A tryptophan, set in a loop among lysine, histidine and arginine, is the most distinctive residue of this binding site. Nearby, a helical stretch presents glutamines, tyrosines, a small hydrophobic patch and more arginines. The target is a putative transposase of the IS4/5 family from Burkholderiaceae, possibly just one domain of it, and the binder is a 93-residue minibinder.

Target sequence: MIKIPLSDDAWMHVEHLFREPQSPRGRPRRAPREILDAILWIQQSGEKWHRLPASFPPQQTCYARYIAWRRSGALERAIELLGTRQCGDGRA

Starting binder sequence: SEMADFKRIIARFARLGRRFEKSGGKSYTLEEFKDDRSDLLEEYGDKLSEDNKVTLFMIVGKINDPKPFMRYLRLLLKMGAKAFVRRYGHEFQ

A model of the two together, with the target as the first chain:
Amino acid sequence: MIKIPLSDDAWMHVEHLFREPQSPRGRPRRAPREILDAILWIQQSGEKWHRLPASFPPQQTCYARYIAWRRSGALERAIELLGTRQCGDGRA
Amino acid sequence: SEMADFKRIIARFARLGRRFEKSGGKSYTLEEFKDDRSDLLEEYGDKLSEDNKVTLFMIVGKINDPKPFMRYLRLLLKMGAKAFVRRYGHEFQ
């Protein structure tokens, strides 16, 4: 079971998989770290997406990134690097 | 077909919206409305394109008032997911 929120060390090991282009206006976009935290929380808890705690980014944002990262393989690679078999079995 | 499944889930969402509106959130609560919409998305999981499913998640994630909810559903059906996201996507971020 991966600890959520991810420690700085855990995040450092997977950060390279989630690099995104900067906004043209220079404003911060939602950090992929927070979105990954939310995705892992859903997978490990088995909860419905609409029950994602409010401390996480909005569920529609997280779901869109979840689909994109599953498609690219980034999510699978991140789970492998984090070294836990339990993270791959979430409902989604 | 995928379009037939899409029309069916939209119709079923609309029925949930009308039920929630009629109840005033009393006999059919907001939490029940959210749960039923989530269950409906799960039921159609493999029958919808990823674009349609993500776009429906956008709407259910942000819009709980039944009249705007049903209005966005009609717009999504009319425009398709790509045009809908281009026109309205910023409202759901």
């Amino acid at each position: 079971m991966i600890k959520i929120p991810l420690s700085d060390d855990a995040w450092m090991h997977v950060e390279h998989l989630f690099r995104e282009p900067q906004s043209p206006r220079g404003r911060p976009r939602r950090a992929p770290r927070e979105i990954l935290d939310a995705i892992l929380w859903i997978q490990q808890s088995g909860e419905k997406w609409h029950r994602l705690p409010a401390s996480f980014p909005p569920q529609q944002t997280c779901y869109a990134r979840y689909i994109a990262w599953r498609r690219s393989g980034a999510l699978e690679r991140a789970i492998e690097l984090l070294g836990t078999r339990q993270c791959g079995d979430g409902r989604a | 077909s995928e379009m037939a499944d899409f029309k069916r889930i939209i119709a079923r969402f609309a029925r949930l919206g009308r039920r929630f509106e009629k109840s005033g959130g009393k006999s059919y609560t907001l939490e029940e409305f959210k749960d039923d919409r989530s269950d409906l998305l799960e039921e159609y999981g493999d029958k919808l394109s990823e674009d349609n499913k993500v776009t429906l998640f956008m709407i259910v994630g942000k819009i709980n008032d039944p009249k705007p909810f049903m209005r966005y559903l009609r717009l999504l059906l009319k425009m398709g997911a790509k045009a809908f996201v281009r026109r309205y996507g910023h409202e759901f971020q």

Every structure and binding effect described here is computed, not measured. Each trial makes a substitution in the incumbent, the best design so far, and is judged against it.

What happens with p.Asp39Ala, in the binder's second helix?

Result: Predicted binding is about the same, and the starting design remains the incumbent. Asp39 forms a salt bridge with target Lys48, whereas alanine rests against target His50 in a shifted pose. Binder Glu31, Lys34 and Asp35 lose contacts with the target loop while binder Ser38 and Glu42 find new partners, so losses and gains may cancel.

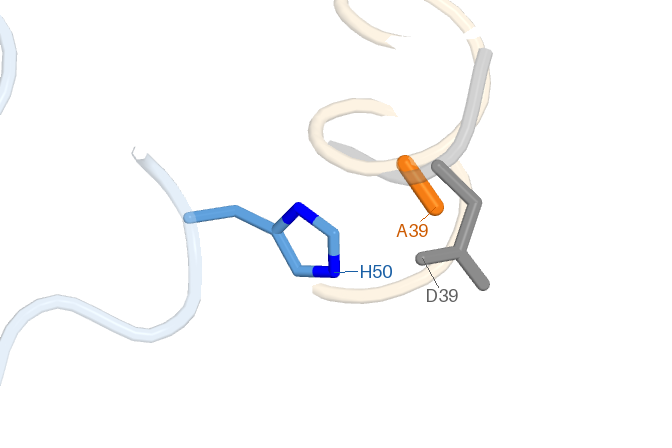
The p.Asp39Ala site and target His50, with the old binder laid onto the new pose; the old side chain is gray, the new one orange and target residues blue. In every panel, a dashed line is a polar contact in that particular model; the text goes by what most predictions agree on, which may be fewer bonds.

How does p.Gly61Ser, in the third helix, affect the complex?

Result: It is predicted to stabilize the complex greatly, and the variant becomes the incumbent. Glycine only grazes target Gln59 and Gln60, while serine hydrogen-bonds to Gln60. Among other adjustments, binder Phe57 settles against Gln60 and binder Val54 leaves target Tyr63. A small polar side chain plausibly helps seat this helix against the glutamine.

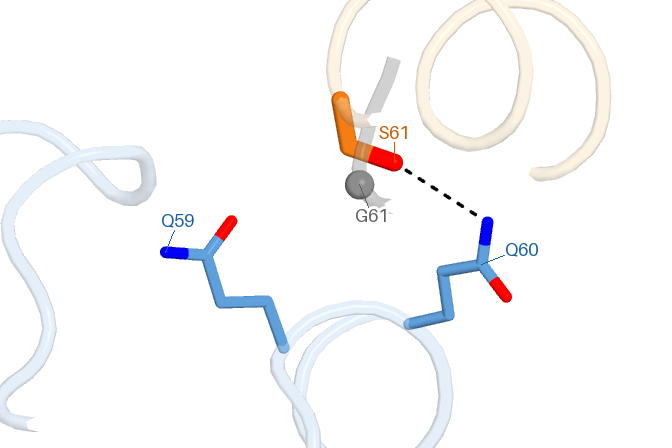
The p.Gly61Ser site with target Gln59 and Gln60.

What does p.Val54Asp do in the same helix?

Result: The variant comes out far behind in the prediction and is set aside. Val54 lies against target Ala64 and Ile67. The aspartate variant has no reliably modelled pose, so its contacts are unknown, but pulling a carboxylate out of water onto a hydrophobic patch is likely to be costly.

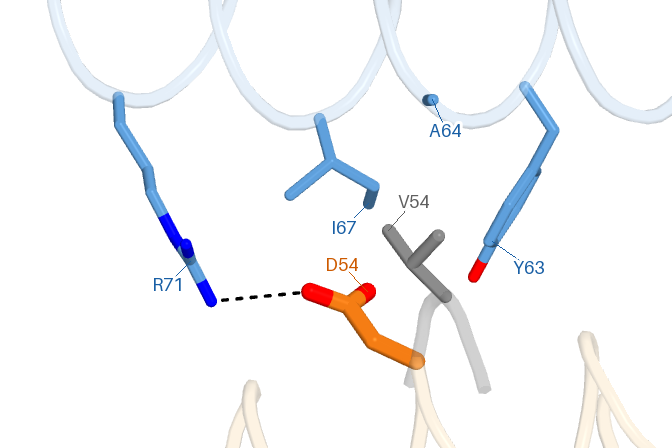
The p.Val54Asp site with target Tyr63, Ala64, Ile67 and Arg71.

How does p.Phe57Tyr fare, a turn further along the third helix?

Result: It is predicted to impair binding, so phenylalanine stays. Both rings nestle among target Trp49, Gln59, Gln60 and Tyr63, and tyrosine adds a hydrogen bond to Gln59. Elsewhere, target Arg71 gains a bond to the binder's backbone, but loses its salt bridge with binder Glu50 and sits near the like-charged binder Lys53. These shifts, or the cost of burying a hydroxyl, may outweigh the new bonds.

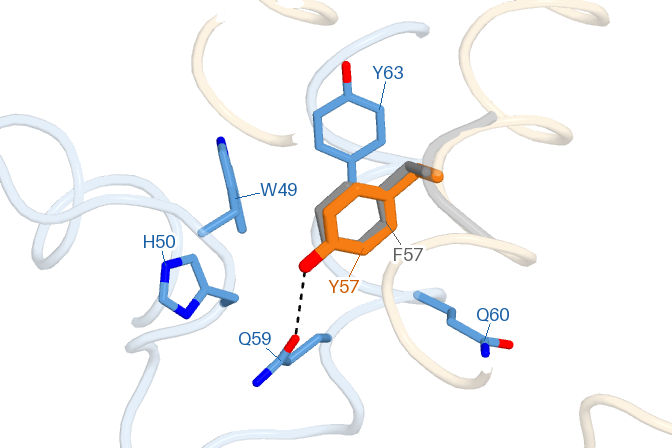
The p.Phe57Tyr site with target Trp49, His50, Gln59, Gln60 and Tyr63.

What follows from p.Lys53Ile, early in the third helix?

Result: This variant is predicted to bind more tightly and takes over as incumbent. Lys53 touches target Ile67 but holds its positive charge close to target Arg70. Isoleucine keeps the hydrophobic contact and presumably relieves the repulsion. The binder's backbone also gains hydrogen bonds, from Gly45 to target Arg70 and Arg71 and from Leu48 to Arg71, although binder Glu50 gives up its salt bridge with Arg71.

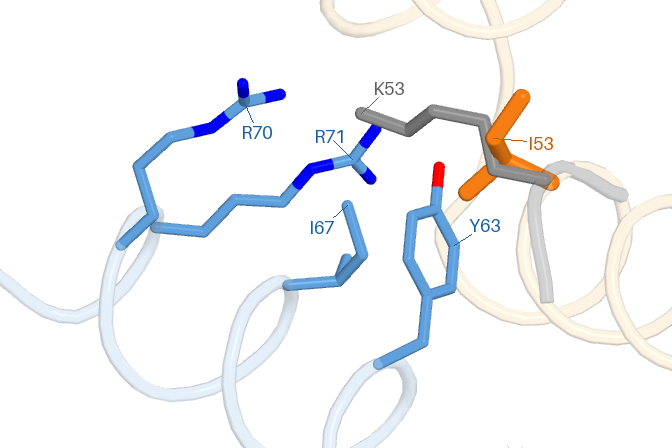
The p.Lys53Ile site with target Tyr63, Ile67, Arg70 and Arg71.

What is the effect of p.Asp46Gln, late in the second helix?

Result: The prediction hardly moves, and the incumbent stands. Aspartate's salt bridge with target Arg70 gives way to simple contact by glutamine, and binder Gly45 loses its backbone bond to that arginine. Binder Glu42 pairs with Arg70 instead, which suggests that neighboring acids can cover for one another.

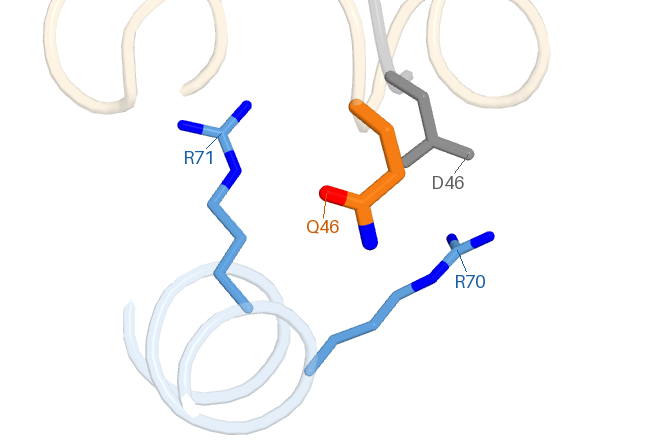
The p.Asp46Gln site with target Arg70 and Arg71.

How does the design respond to p.Phe92Asn, in the fifth helix?

Result: It comes out level in the prediction, and Phe92 is retained. Phenylalanine hydrogen-bonds to target Gln60 through its backbone, while asparagine makes no lasting contact with the target. That backbone bond appears to contribute little.

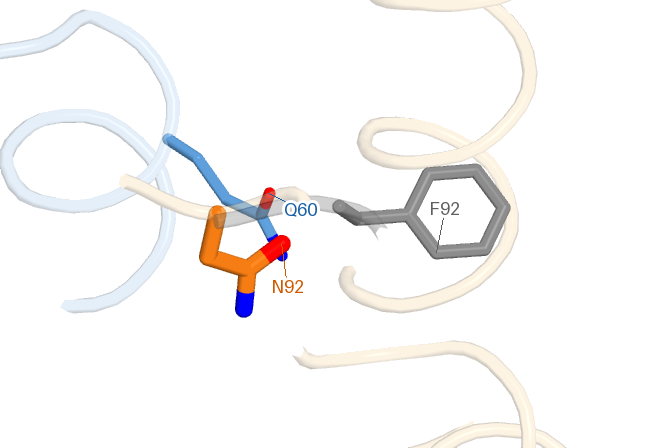
The p.Phe92Asn site with target Gln60.

What happens with p.Val54Thr, in the third helix?

Result: Binding is predicted to be essentially unchanged, and valine stays. Threonine has the same branched shape and covers the same target residues, Ala64 and Ile67. The patch seems to accept a neutral hydroxyl on a valine-like frame far more readily than the charge of aspartate.

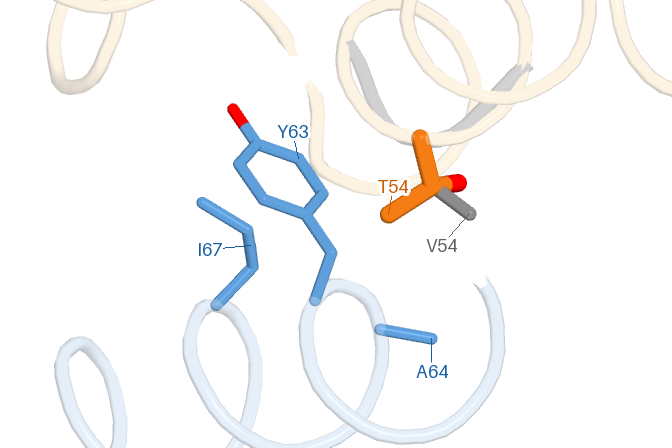
The p.Val54Thr site with target Tyr63, Ala64 and Ile67.

What does p.Phe57Leu do in that helix?

Result: It is predicted to destabilize the complex severely and is dropped. Phenylalanine spans target Trp49, Gln59, Gln60 and Tyr63, but leucine reaches only Tyr63. Binder Glu50 also comes away from target Ile67 and Ala68, and binder Met58 from target Gln60. Hydrophobicity alone seems insufficient here, probably because it takes a broad, flat ring to bridge the target's loop and helix.

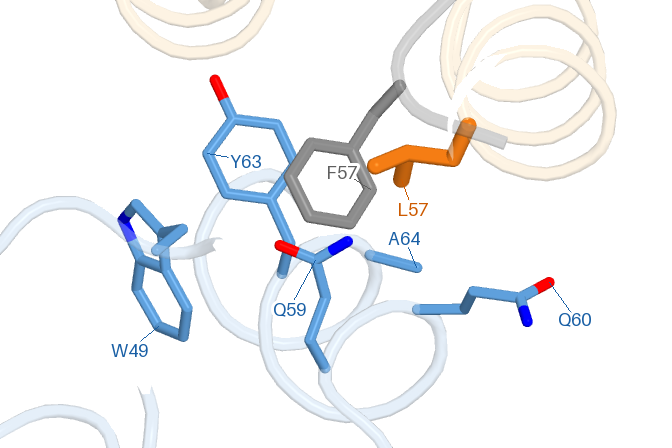
The p.Phe57Leu site with target Trp49, Gln59, Gln60, Tyr63 and Ala64.

How does p.Ser38Trp fare in the second helix?

Result: The variant is predicted to bind much more weakly, leaving the incumbent in place. Serine touches only target Lys48, whereas tryptophan lies across Lys48, Trp49 and His50 and hydrogen-bonds to His50. Binder Glu42 gains bonds to target Tyr66 and Arg70, yet binder Glu31 and Asp35 lose their salt bridges with target Arg51, and binder Gly45 its bond to Arg70. The bulky ring may pry its neighbors off the loop even as it adds contacts of its own.

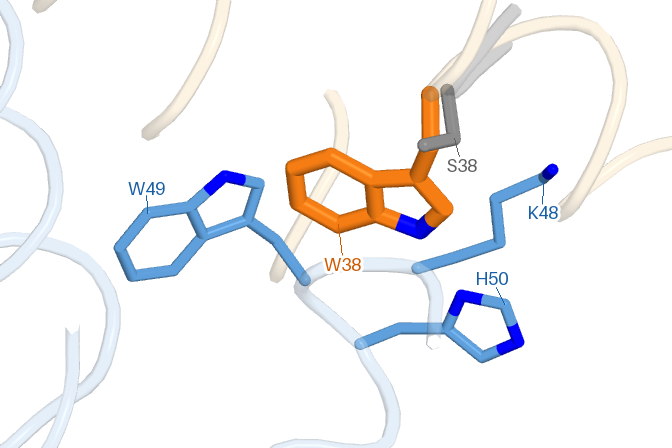
The p.Ser38Trp site with target Lys48, Trp49 and His50.

What comes of p.Asp35Tyr, a turn earlier in the second helix?

Result: It comes out behind in the prediction and is not kept. Asp35 leans on target Lys48, hydrogen-bonds to His50 and forms a salt bridge with Arg51. Tyrosine touches Lys48 and His50 but makes neither polar interaction. Binder Glu31, Ser38 and Glu42 pick up bonds to the loop, apparently too little to make up for a large ring replacing a compact polar group.

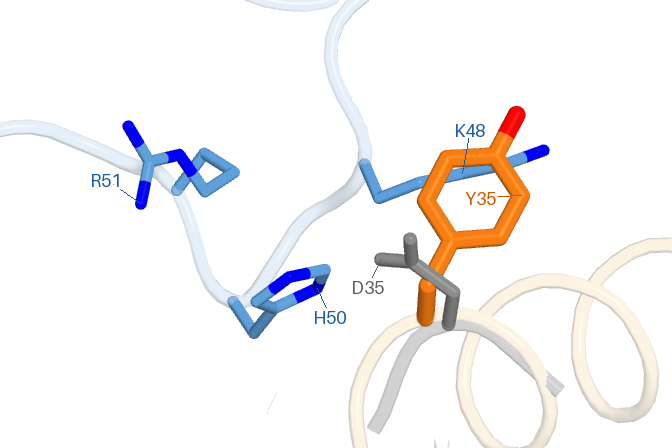
The p.Asp35Tyr site with target Lys48, His50 and Arg51.

How does p.Met58Gln, in the third helix, affect the complex?

Result: Predicted stability stays about where it was, and methionine remains. Both side chains rest against target Gln60, and the other contacts hold. This position seems to accept either a polar or a nonpolar chain of similar length.

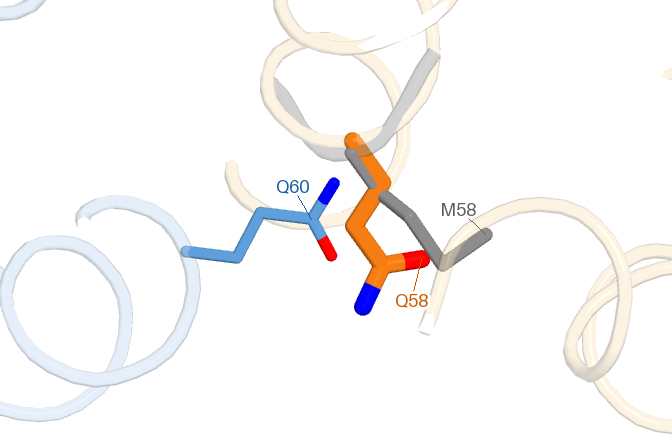
The p.Met58Gln site with target Gln60.

What is the effect of p.Asp35Trp, in the second helix?

Result: The substitution is predicted to impair binding and is discarded. Tryptophan keeps aspartate's contact with target Lys48 but loses the hydrogen bond to His50 and the salt bridge with Arg51. As with tyrosine, a new pairing of binder Glu42 with target Lys48 does not seem to offset the added bulk and lost polar contacts.

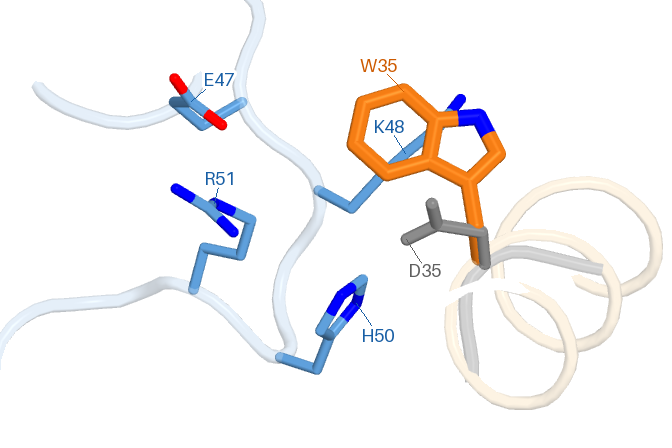
The p.Asp35Trp site with target Glu47, Lys48, His50 and Arg51.

What happens with p.Asp35Asn at the same position?

Result: Variant and incumbent are roughly tied in the prediction, so aspartate stays. Asparagine loses the salt bridge with target Arg51 but still touches Lys48 and hydrogen-bonds to His50. Set beside the aromatic variants, this suggests that small size and the His50 bond matter more than charge. New bonds from binder Glu31 to target His50 and from binder Glu42 to target Arg70 may also compensate.

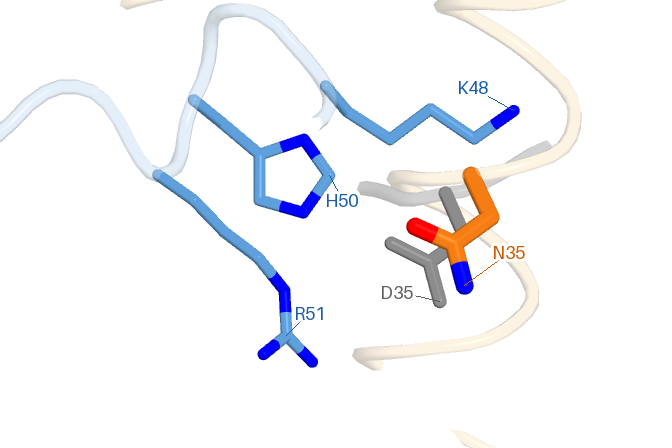
The p.Asp35Asn site with target Lys48, His50 and Arg51.

How does p.Ser38Glu fare in the second helix?

Result: It is predicted to improve binding and is carried forward in the new incumbent. Where serine meets only target Lys48, glutamate lies along Lys48 and Trp49 and hydrogen-bonds to the backbone of Trp49 and His50. As in the tryptophan variant at this position, binder Glu42 engages target Tyr66 and Arg70 while binder Gly45 releases Arg70, but here the salt bridges to target Arg51 survive. A slender, flexible acid can probably reach the loop's backbone amides without displacing its neighbors.

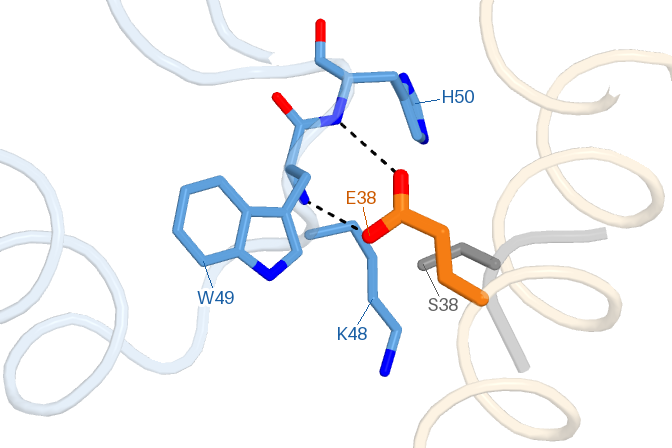
The p.Ser38Glu site with target Lys48, Trp49 and His50.

What does p.Asp39Glu do at the adjacent position?

Result: No appreciable change in binding is predicted, and the incumbent holds. Either acid forms a salt bridge with target Lys48. The longer glutamate also lies against that lysine, an extra contact that seems to add little.

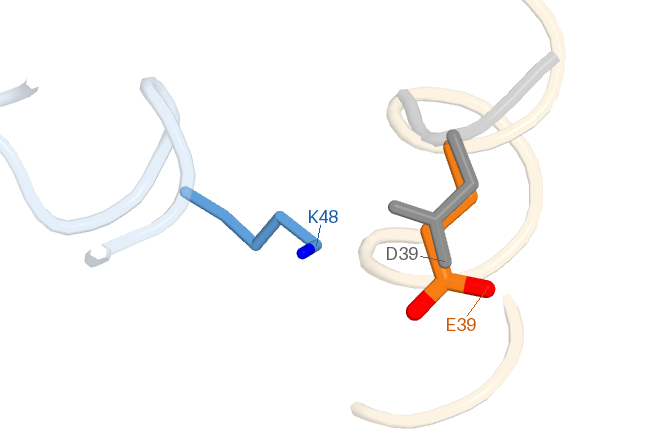
The p.Asp39Glu site with target Lys48.

What follows from p.Leu41Lys, also in the second helix?

Result: It is predicted to destabilize the complex greatly, so leucine stays. Leu41 only brushes target Tyr63, and the lysine variant cannot be placed on the target with confidence, so the contacts do not explain the loss. Leucine may support the binder's own helix packing, or a positive charge may be unwelcome near this basic site.

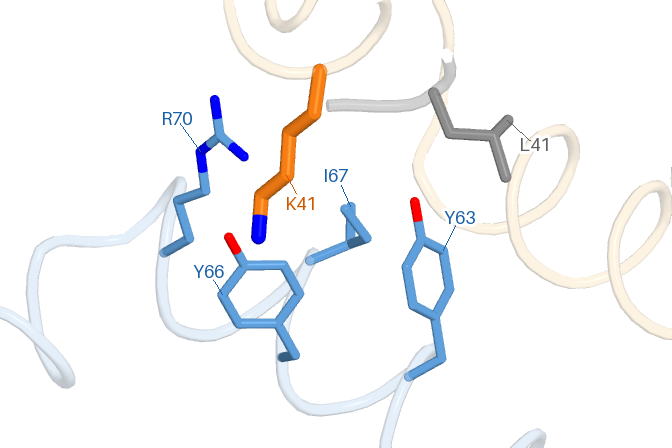
The p.Leu41Lys variant laid onto the earlier design's pose, with target Tyr63, Tyr66, Ile67 and Arg70.

How does the design respond to p.Leu48Asp, in the loop between the second and third helices?

Result: The trial ends about even in the prediction, and leucine is kept. Both residues hydrogen-bond to target Arg71 through their backbone, which may be why the side chain matters little. Added contacts of binder Glu50 with target Arg71 and binder Ile53 with target Tyr63 bring no evident benefit.

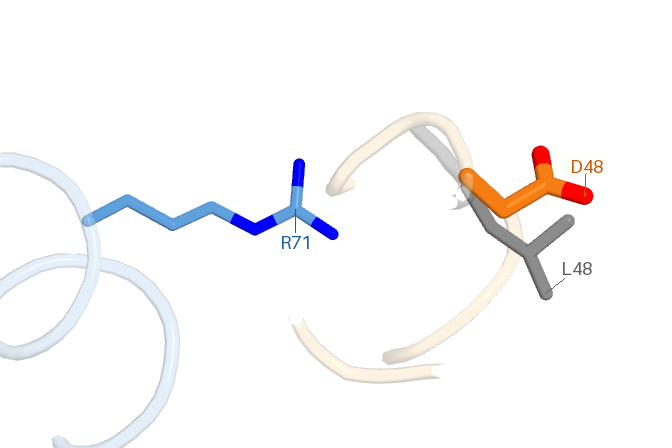
The p.Leu48Asp site with target Arg71.

Which design ranks highest overall?

The best design carries p.Ser38Glu/p.Lys53Ile/p.Gly61Ser. It comes out far ahead of the starting binder in the prediction, and its interface is modelled with confidence.

Final binder sequence: SEMADFKRIIARFARLGRRFEKSGGKSYTLEEFKDDREDLLEEYGDKLSEDNIVTLFMIVSKINDPKPFMRYLRLLLKMGAKAFVRRYGHEFQ

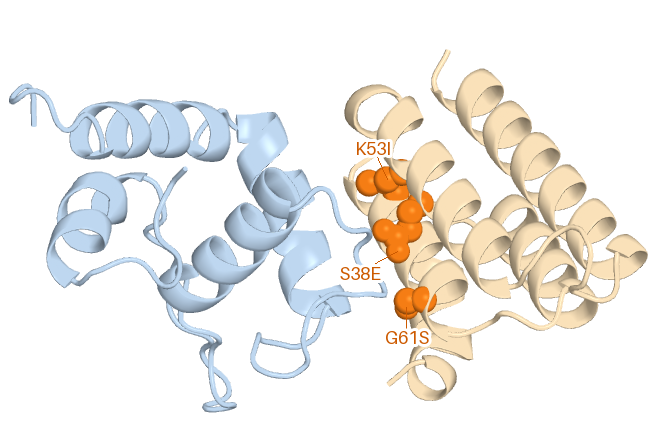
The whole final complex, with the target pale blue, the binder pale orange and the side chains that differ from the start as orange spheres.

What does this target want from a binder?

The predictions favor a largely nonpolar face on the binder's third helix. Phe57 sits among target Trp49, Gln59, Gln60 and Tyr63, where neither leucine nor tyrosine matches it. Binder position 54 suits valine or the similarly shaped threonine over target Ala64 and Ile67, and position 53 does better with isoleucine than lysine. Serine in place of glycine at binder position 61 gives the largest predicted gain, although its hydrogen bond to target Gln60 is not among the final model's contacts.

Along the second helix, the predictions favor acidic and polar side chains. Glutamate at binder position 38 reaches the backbone of the target loop, and a compact aspartate or asparagine at 35 bonds to target His50. Binder Glu31, Asp39, Glu42 and Asp46 pair with the target's positive charges, though the acids at 39 and 46 can each be replaced at little predicted cost. Binder positions 48, 58 and 92 also tolerate the substitutions tried.

The predictions disfavor large aromatic rings at binder positions 35 and 38, an acid at 54, and lysine at 41 or 53. They reward added contacts mainly where the side chain fits without disturbing the rest of the interface.